Designing an antibody Fv against a conjugal transfer protein

A lysine on a loop, flanked by an aspartate and an asparagine, marked this site on the conjugal transfer protein. Nearby, a helical phenylalanine lay among leucines and an isoleucine.

Target: MEDKQILLDNISKVHTTEMGIDRIKKNLKLNTNDVVEFCKNKILDKNCNIYKQGKNWYCEIDNIKITINSYSYTIITAHLIK

Starting Fv: VH: QVQLQESGAEVMKPGASVKISCKATGYILLFFTHEWVKQRPGHGLEWIGEIRPFTGTTYYNEKFKGKATFTADTSSNTAYMQLSSLTSEDSAVYYCARGSRQGLYWGQGTTLTVSS VL: DIELTQSPATLSVTPGDSVSLSCRASQSVENLLHWYQQKSHESPRLLIKYATRLESGIPSRFSGSGSGTDFTLSINSVETEDFGMYFCQQNYGDPETFGGGTKLEIK

The two are predicted to dock like this:
């Protein structure tokens, strides 16, 4: 579908804030500051389910849910959904 | 530089088991799905399955269920495939690969020869 | 399983010729079709991703087209380093599958 292809085609625009880096690192229990690269590569995984709801894309893979604002490509949060 | 280093060639007897390693350098194993592929002359390339190291979740091609077992060790940045109950049909080159929607990035391959 | 049929099986050409290699899927794989080159005694190398997108570092004489079920790899002005095997691969469905390959050889 066209919506997920828009995110995939614009993956290079995906970013987050300094506070976003710290939040995502903590939420996903990562031991690296490369959290944007982690999220980009999870979104690019063939197993990632991508859908748009309201103003956000939601990307689900590996019990992770990544939330991205569709206008700014900002990762709002990422967390474990267990 | 991104690289997948597989363990060296193996010569095994029928009925044995073998464990092939795939060490990732230049990237973090945890970030990606890792896939395994079998290549034999006359049989082409066959997808064996994949592992997602972040959760340890595995998926196997039905043809290889019971034959192949995947594991991953994030602390050593290495993925593994074990092949059990070897027969001559298991003689092949085995590749590990880093997977994505955008295709595969391949290791150098491991040649397995099963002979009595 | 989604079957990928490549044709021709062998393509004999002179350097400088332009060629097209076909990959046909038994059902739609959308754009999740990728092309690889494999030279003798080497692992496959990714050439084209998403059916049409040239991988970084691959010469621009390579191009891909198609979507759904019919896909083409084109090589404009074949060079001597291009001889070898070419495979298509789909990762739309499980299991992932590969075409049988096209051998590009010198005439």

Numbering runs sequentially along each chain, and binder residues are labelled VH or VL. All structures and changes in binding reported here were computed, not measured. Each mutant was made from, and compared with, the working design, meaning the best one so far.

1. VH F54K+R101K versus the starting design: a large predicted advantage to the starting design. In CDR-H2, VH F54 had rested against target F38, D62, I64 and L80. In CDR-H3, VH R101 had hydrogen-bonded to the backbone of target I43, L44, D45 and C48. The mutant could not be placed reliably. Lysine offers neither an aromatic face nor arginine's spread of hydrogen-bond donors, so either replacement could have been responsible.

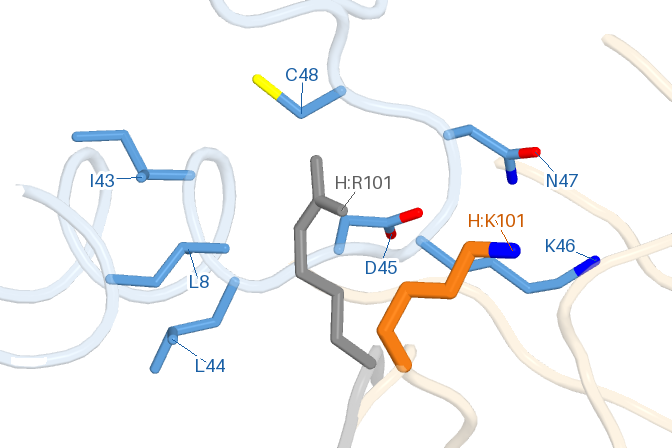
VH R101K overlaid on the earlier pose near target I43, D45 and C48, with the old side chain gray, the new one orange and target residues blue. In every panel, a dashed line is a polar contact in that particular model; the description keeps to bonds found in a majority of the models.

2. With VH F31V, the Fv was predicted to bind far more loosely. This CDR-H1 phenylalanine had lain across target T32, D34, E37 and F38. No dependable model of the complex emerged with valine, which was probably too small to cover that surface.

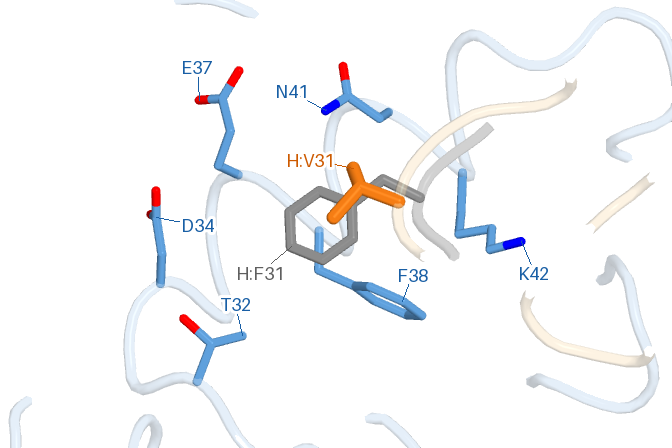
VH F31V beside target T32, D34, E37 and F38.

3. The replacement VH F54Y brought a large improvement in predicted binding. Tyrosine kept the ring's contacts with target F38, D62, I64 and L80, added target L30, and hydrogen-bonded to the backbone of target L28. Its hydroxyl apparently found a polar partner within a largely nonpolar patch, outweighing the loss of a backbone hydrogen bond from VH L30 to target K42. This mutant became the working design.

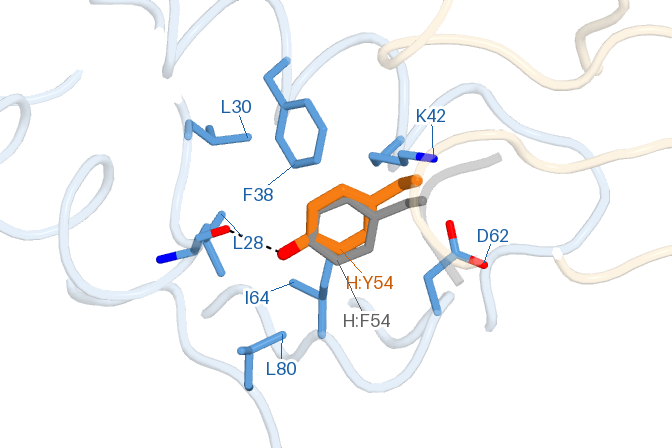
VH F54Y among target L28, L30, F38, I64 and L80.

4. VH F31P+VL N31Y against the working design: the prediction strongly favored the working design. VL N31, in CDR-L1, had only grazed target Q5, whereas VH F31 had covered the surface around target F38. The mutant's position was uncertain. Losing the ring was a plausible cause, given mutant 2, but the VL replacement was never tested alone.

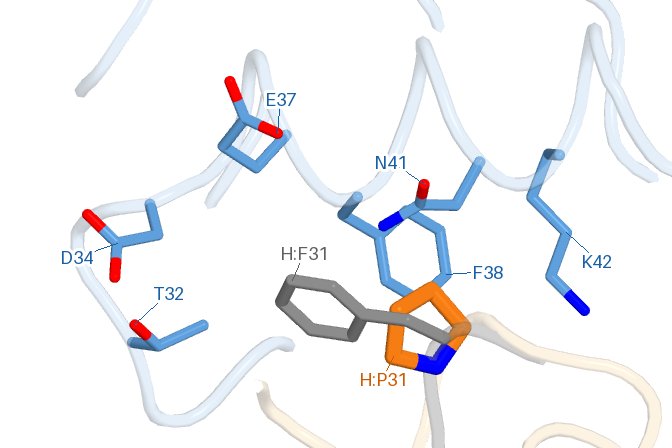
VH F31P near target T32, D34, E37 and F38.

5. Carrying VH F32N+E50Q, the binder was expected to hold the target more loosely. Asparagine at VH 32 still touched target N41. VH E50, in CDR-H2, had formed a salt bridge with target K46 and a hydrogen bond with N47; glutamine hydrogen-bonded to both but lacked the charge. VH R52 also came near the like charge of target K42. The lost salt bridge may have mattered, though the replacements were not separated.

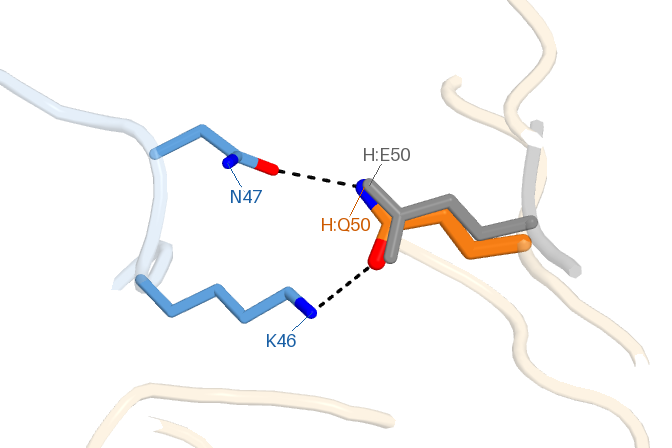
VH E50Q with target K46 and N47.

6. For VH F31L, the computed outcome was a steep decline in binding. The contacts with target T32, D34, E37 and F38 gave way to an unreliable pose. Since leucine is larger than valine and also hydrophobic, the position seemed to need the broad, flat ring itself.

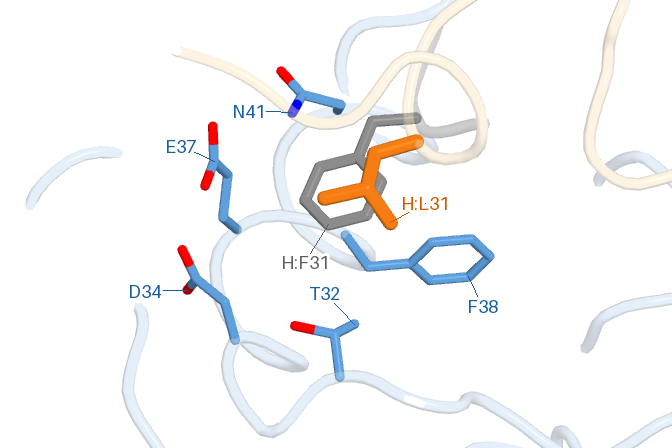
VH F31L alongside target T32, D34, E37 and F38.

7. Between VH F32K+R52Q and the working design, predicted binding favored the latter by a wide margin. Lysine at VH 32 kept contact with target N41 and added a hydrogen bond to it. In CDR-H2, VH R52 had lain against target N47, I61 and D62, forming a salt bridge with D62, but glutamine only brushed N47 and D62. That loss of reach and charge was the likelier, though unproven, explanation.

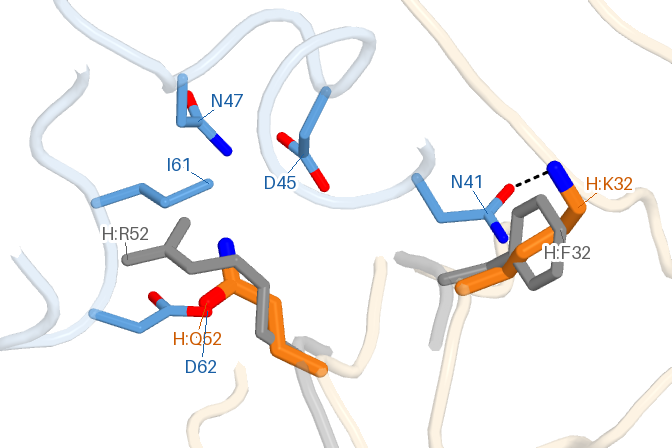
VH F32K+R52Q near target N41, N47, I61 and D62.

8. With VH R52Y, modelled binding was much weaker. Tyrosine supplied bulk but no positive charge to pair with target D62, and the complex could not be modelled with confidence. Together with mutant 7, this suggested that the position needed a long, cationic side chain.

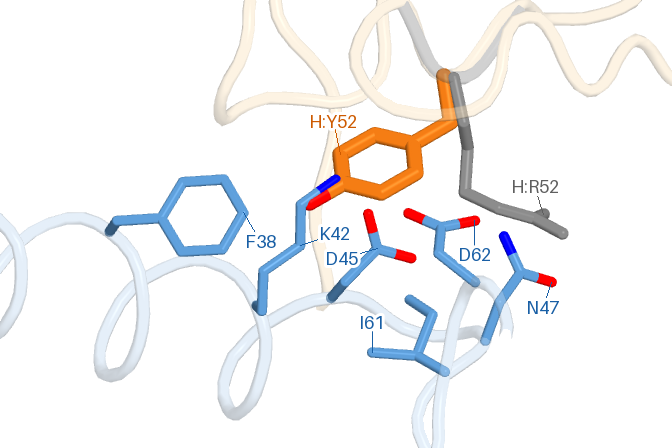
VH R52Y overlaid on the earlier pose near target N47, I61 and D62.

9. Making the replacement VH R101V caused a sharp fall in predicted binding. Valine preserved contact with target L44, including the hydrogen bond between the backbones. It lost the hydrogen bonds to the backbone of target I43, D45 and C48, and the contacts with L8 and K46. Arginine apparently anchored this loop through its guanidinium group, despite the nearby positive charge of target K4.

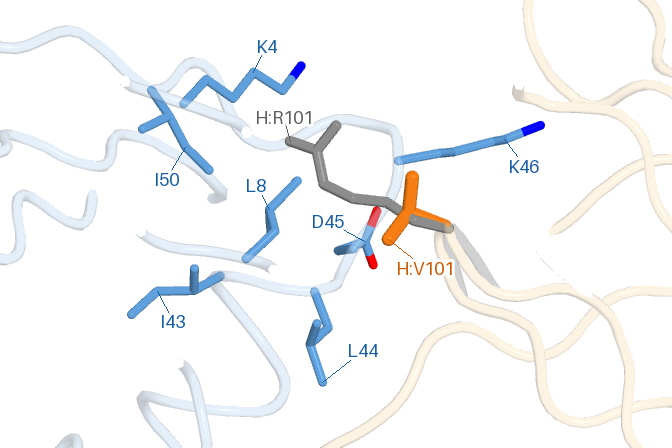
VH R101V with target L8, I43, L44, D45 and K46.

10. VH Q102E+VL D94Q versus the working design: a predicted advantage to the mutant. VH 102, in CDR-H3, skimmed target L44 both before and after. VL 94, in CDR-L3, gave up its salt bridge with target K46 and kept only faint contact with K46 and N47, while VL N91 settled against K46. These contacts did not clearly explain the gain, and neither replacement could be credited alone. Both were carried forward.

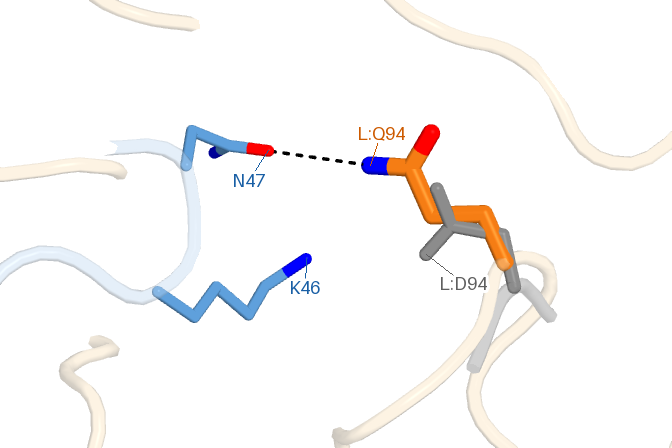
VL D94Q beside target K46 and N47.

11. With VH E35D, the Fv was expected to bind less tightly. This CDR-H1 glutamate had only just reached target K46, and the shorter aspartate made no consistent contact with the target. Drawing a negative charge away from the lysine may have been the cost, though so faint a contact was thin evidence.

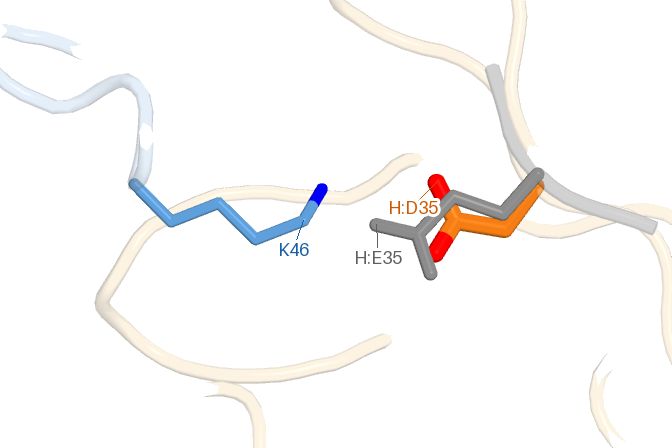
VH E35D and target K46.

12. The replacement VH Y54V led to a decline in computed binding. Valine still touched target F38 and D62 but lost L30, I64, L80 and the hydrogen bond to the L28 backbone. Backbone hydrogen bonds returned from VH L30 to target K42 and from VH T33 to target D45, yet seemingly could not make up for an underfilled patch.

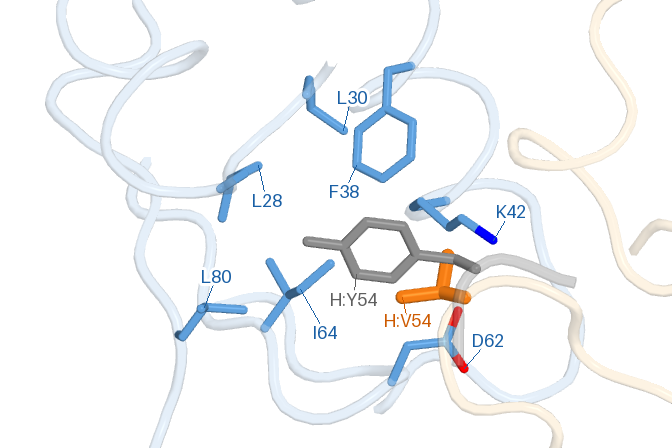
VH Y54V among target L28, L30, F38, D62, I64 and L80.

13. VH L30I against the working design: the prediction favored the mutant. This CDR-H1 residue stayed against target F38 and regained its backbone hydrogen bond to target K42, while VH I28 came into contact with target T32. Branching closer to the backbone may have seated the loop better. The replacement joined the working design.

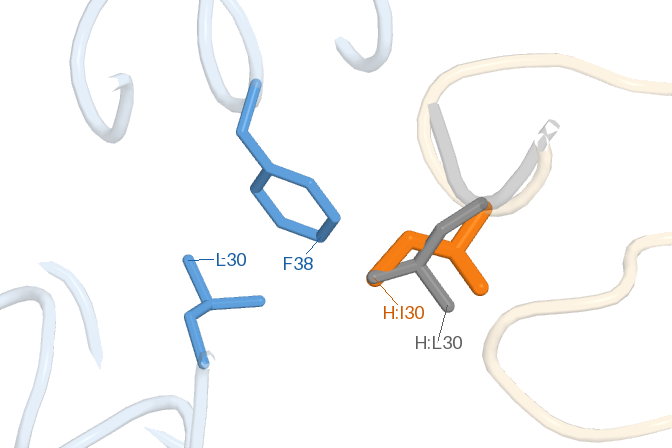
VH L30I near target L30 and F38.

14. Carrying VL R53N, the binder was predicted to bind about as well as the working design. The CDR-L2 arginine had formed a salt bridge with target D9, whereas asparagine had no lasting contact. That bridge evidently added little, perhaps because water competed for both charges. The working design kept its arginine.

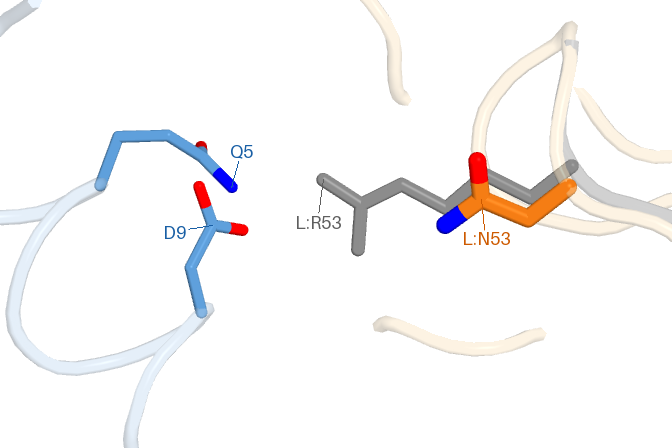
VL R53N near target Q5 and D9.

15. For VH T33D, the modelled outcome was a large drop in binding. The CDR-H1 threonine had hydrogen-bonded to target D45. Aspartate gained a salt bridge with target K46, as did VH E35, but sat near the negative charges of target D45 and D62. VH R52 paired with target D45, approached K46 and lost its packing against D62. Repulsion and a disturbed polar network probably outweighed the new bridges.

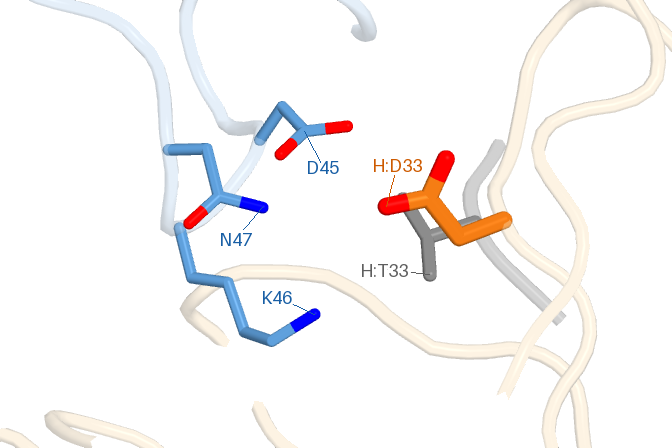
VH T33D with target D45, K46 and N47.

16. Between VH E50R and the working design, predicted binding heavily favored the working design. Arginine lost the salt bridge with target K46 and the hydrogen bond to N47, which it now only grazed. VH R52 also switched its salt bridge from target D62 to D45. As mutant 5 had suggested, this position facing the lysine seemed to need an acid.

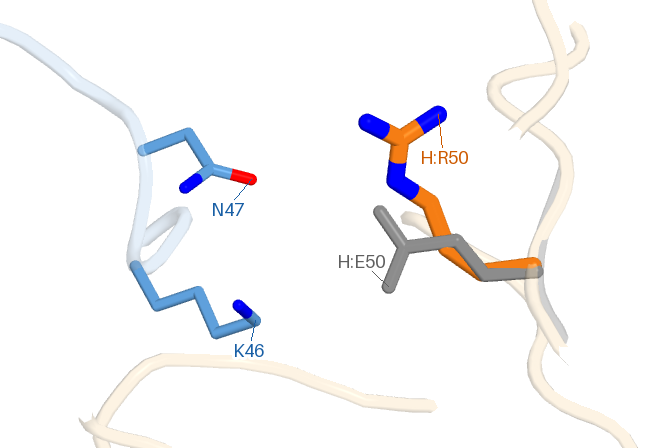
VH E50R beside target K46 and N47.

The best design overall was mutant 13, carrying VH L30I+F54Y+Q102E and VL D94Q. It was predicted to bind far better than the starting Fv, with a confidently modelled interface.

Final Fv: VH: QVQLQESGAEVMKPGASVKISCKATGYILIFFTHEWVKQRPGHGLEWIGEIRPYTGTTYYNEKFKGKATFTADTSSNTAYMQLSSLTSEDSAVYYCARGSREGLYWGQGTTLTVSS VL: DIELTQSPATLSVTPGDSVSLSCRASQSVENLLHWYQQKSHESPRLLIKYATRLESGIPSRFSGSGSGTDFTLSINSVETEDFGMYFCQQNYGQPETFGGGTKLEIK

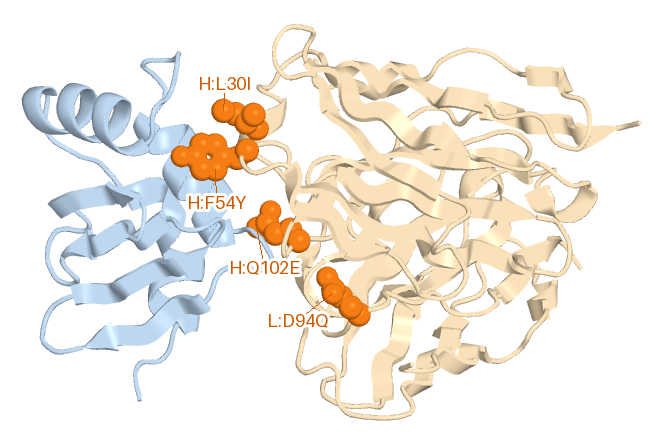
The final complex, with the target pale blue, the binder pale orange and side chains that differ from the start as orange spheres.

Around target F38, the predictions favored aromatic side chains: phenylalanine at VH 31 and tyrosine at VH 54, whose hydroxyl could reach the backbone of target L28. Isoleucine was preferred to leucine at VH 30. Along the loop bearing target K46, they favored arginine at VH 101 for the backbone, glutamate at VH 50 for the lysine, and neutral threonine at VH 33 for target D45. Arginine at VH 52 suited target D62, and glutamate did better than aspartate at VH 35.

The changes to avoid were aliphatic substitutes for those rings, loss of either VH arginine, a positive charge at VH 50 and an acid at VH 33. Salt bridges were unequal in predicted value: those from VL 53 and VL 94 could be given up, the latter tested only alongside VH Q102E, and adding more helped little if it also brought like charges together.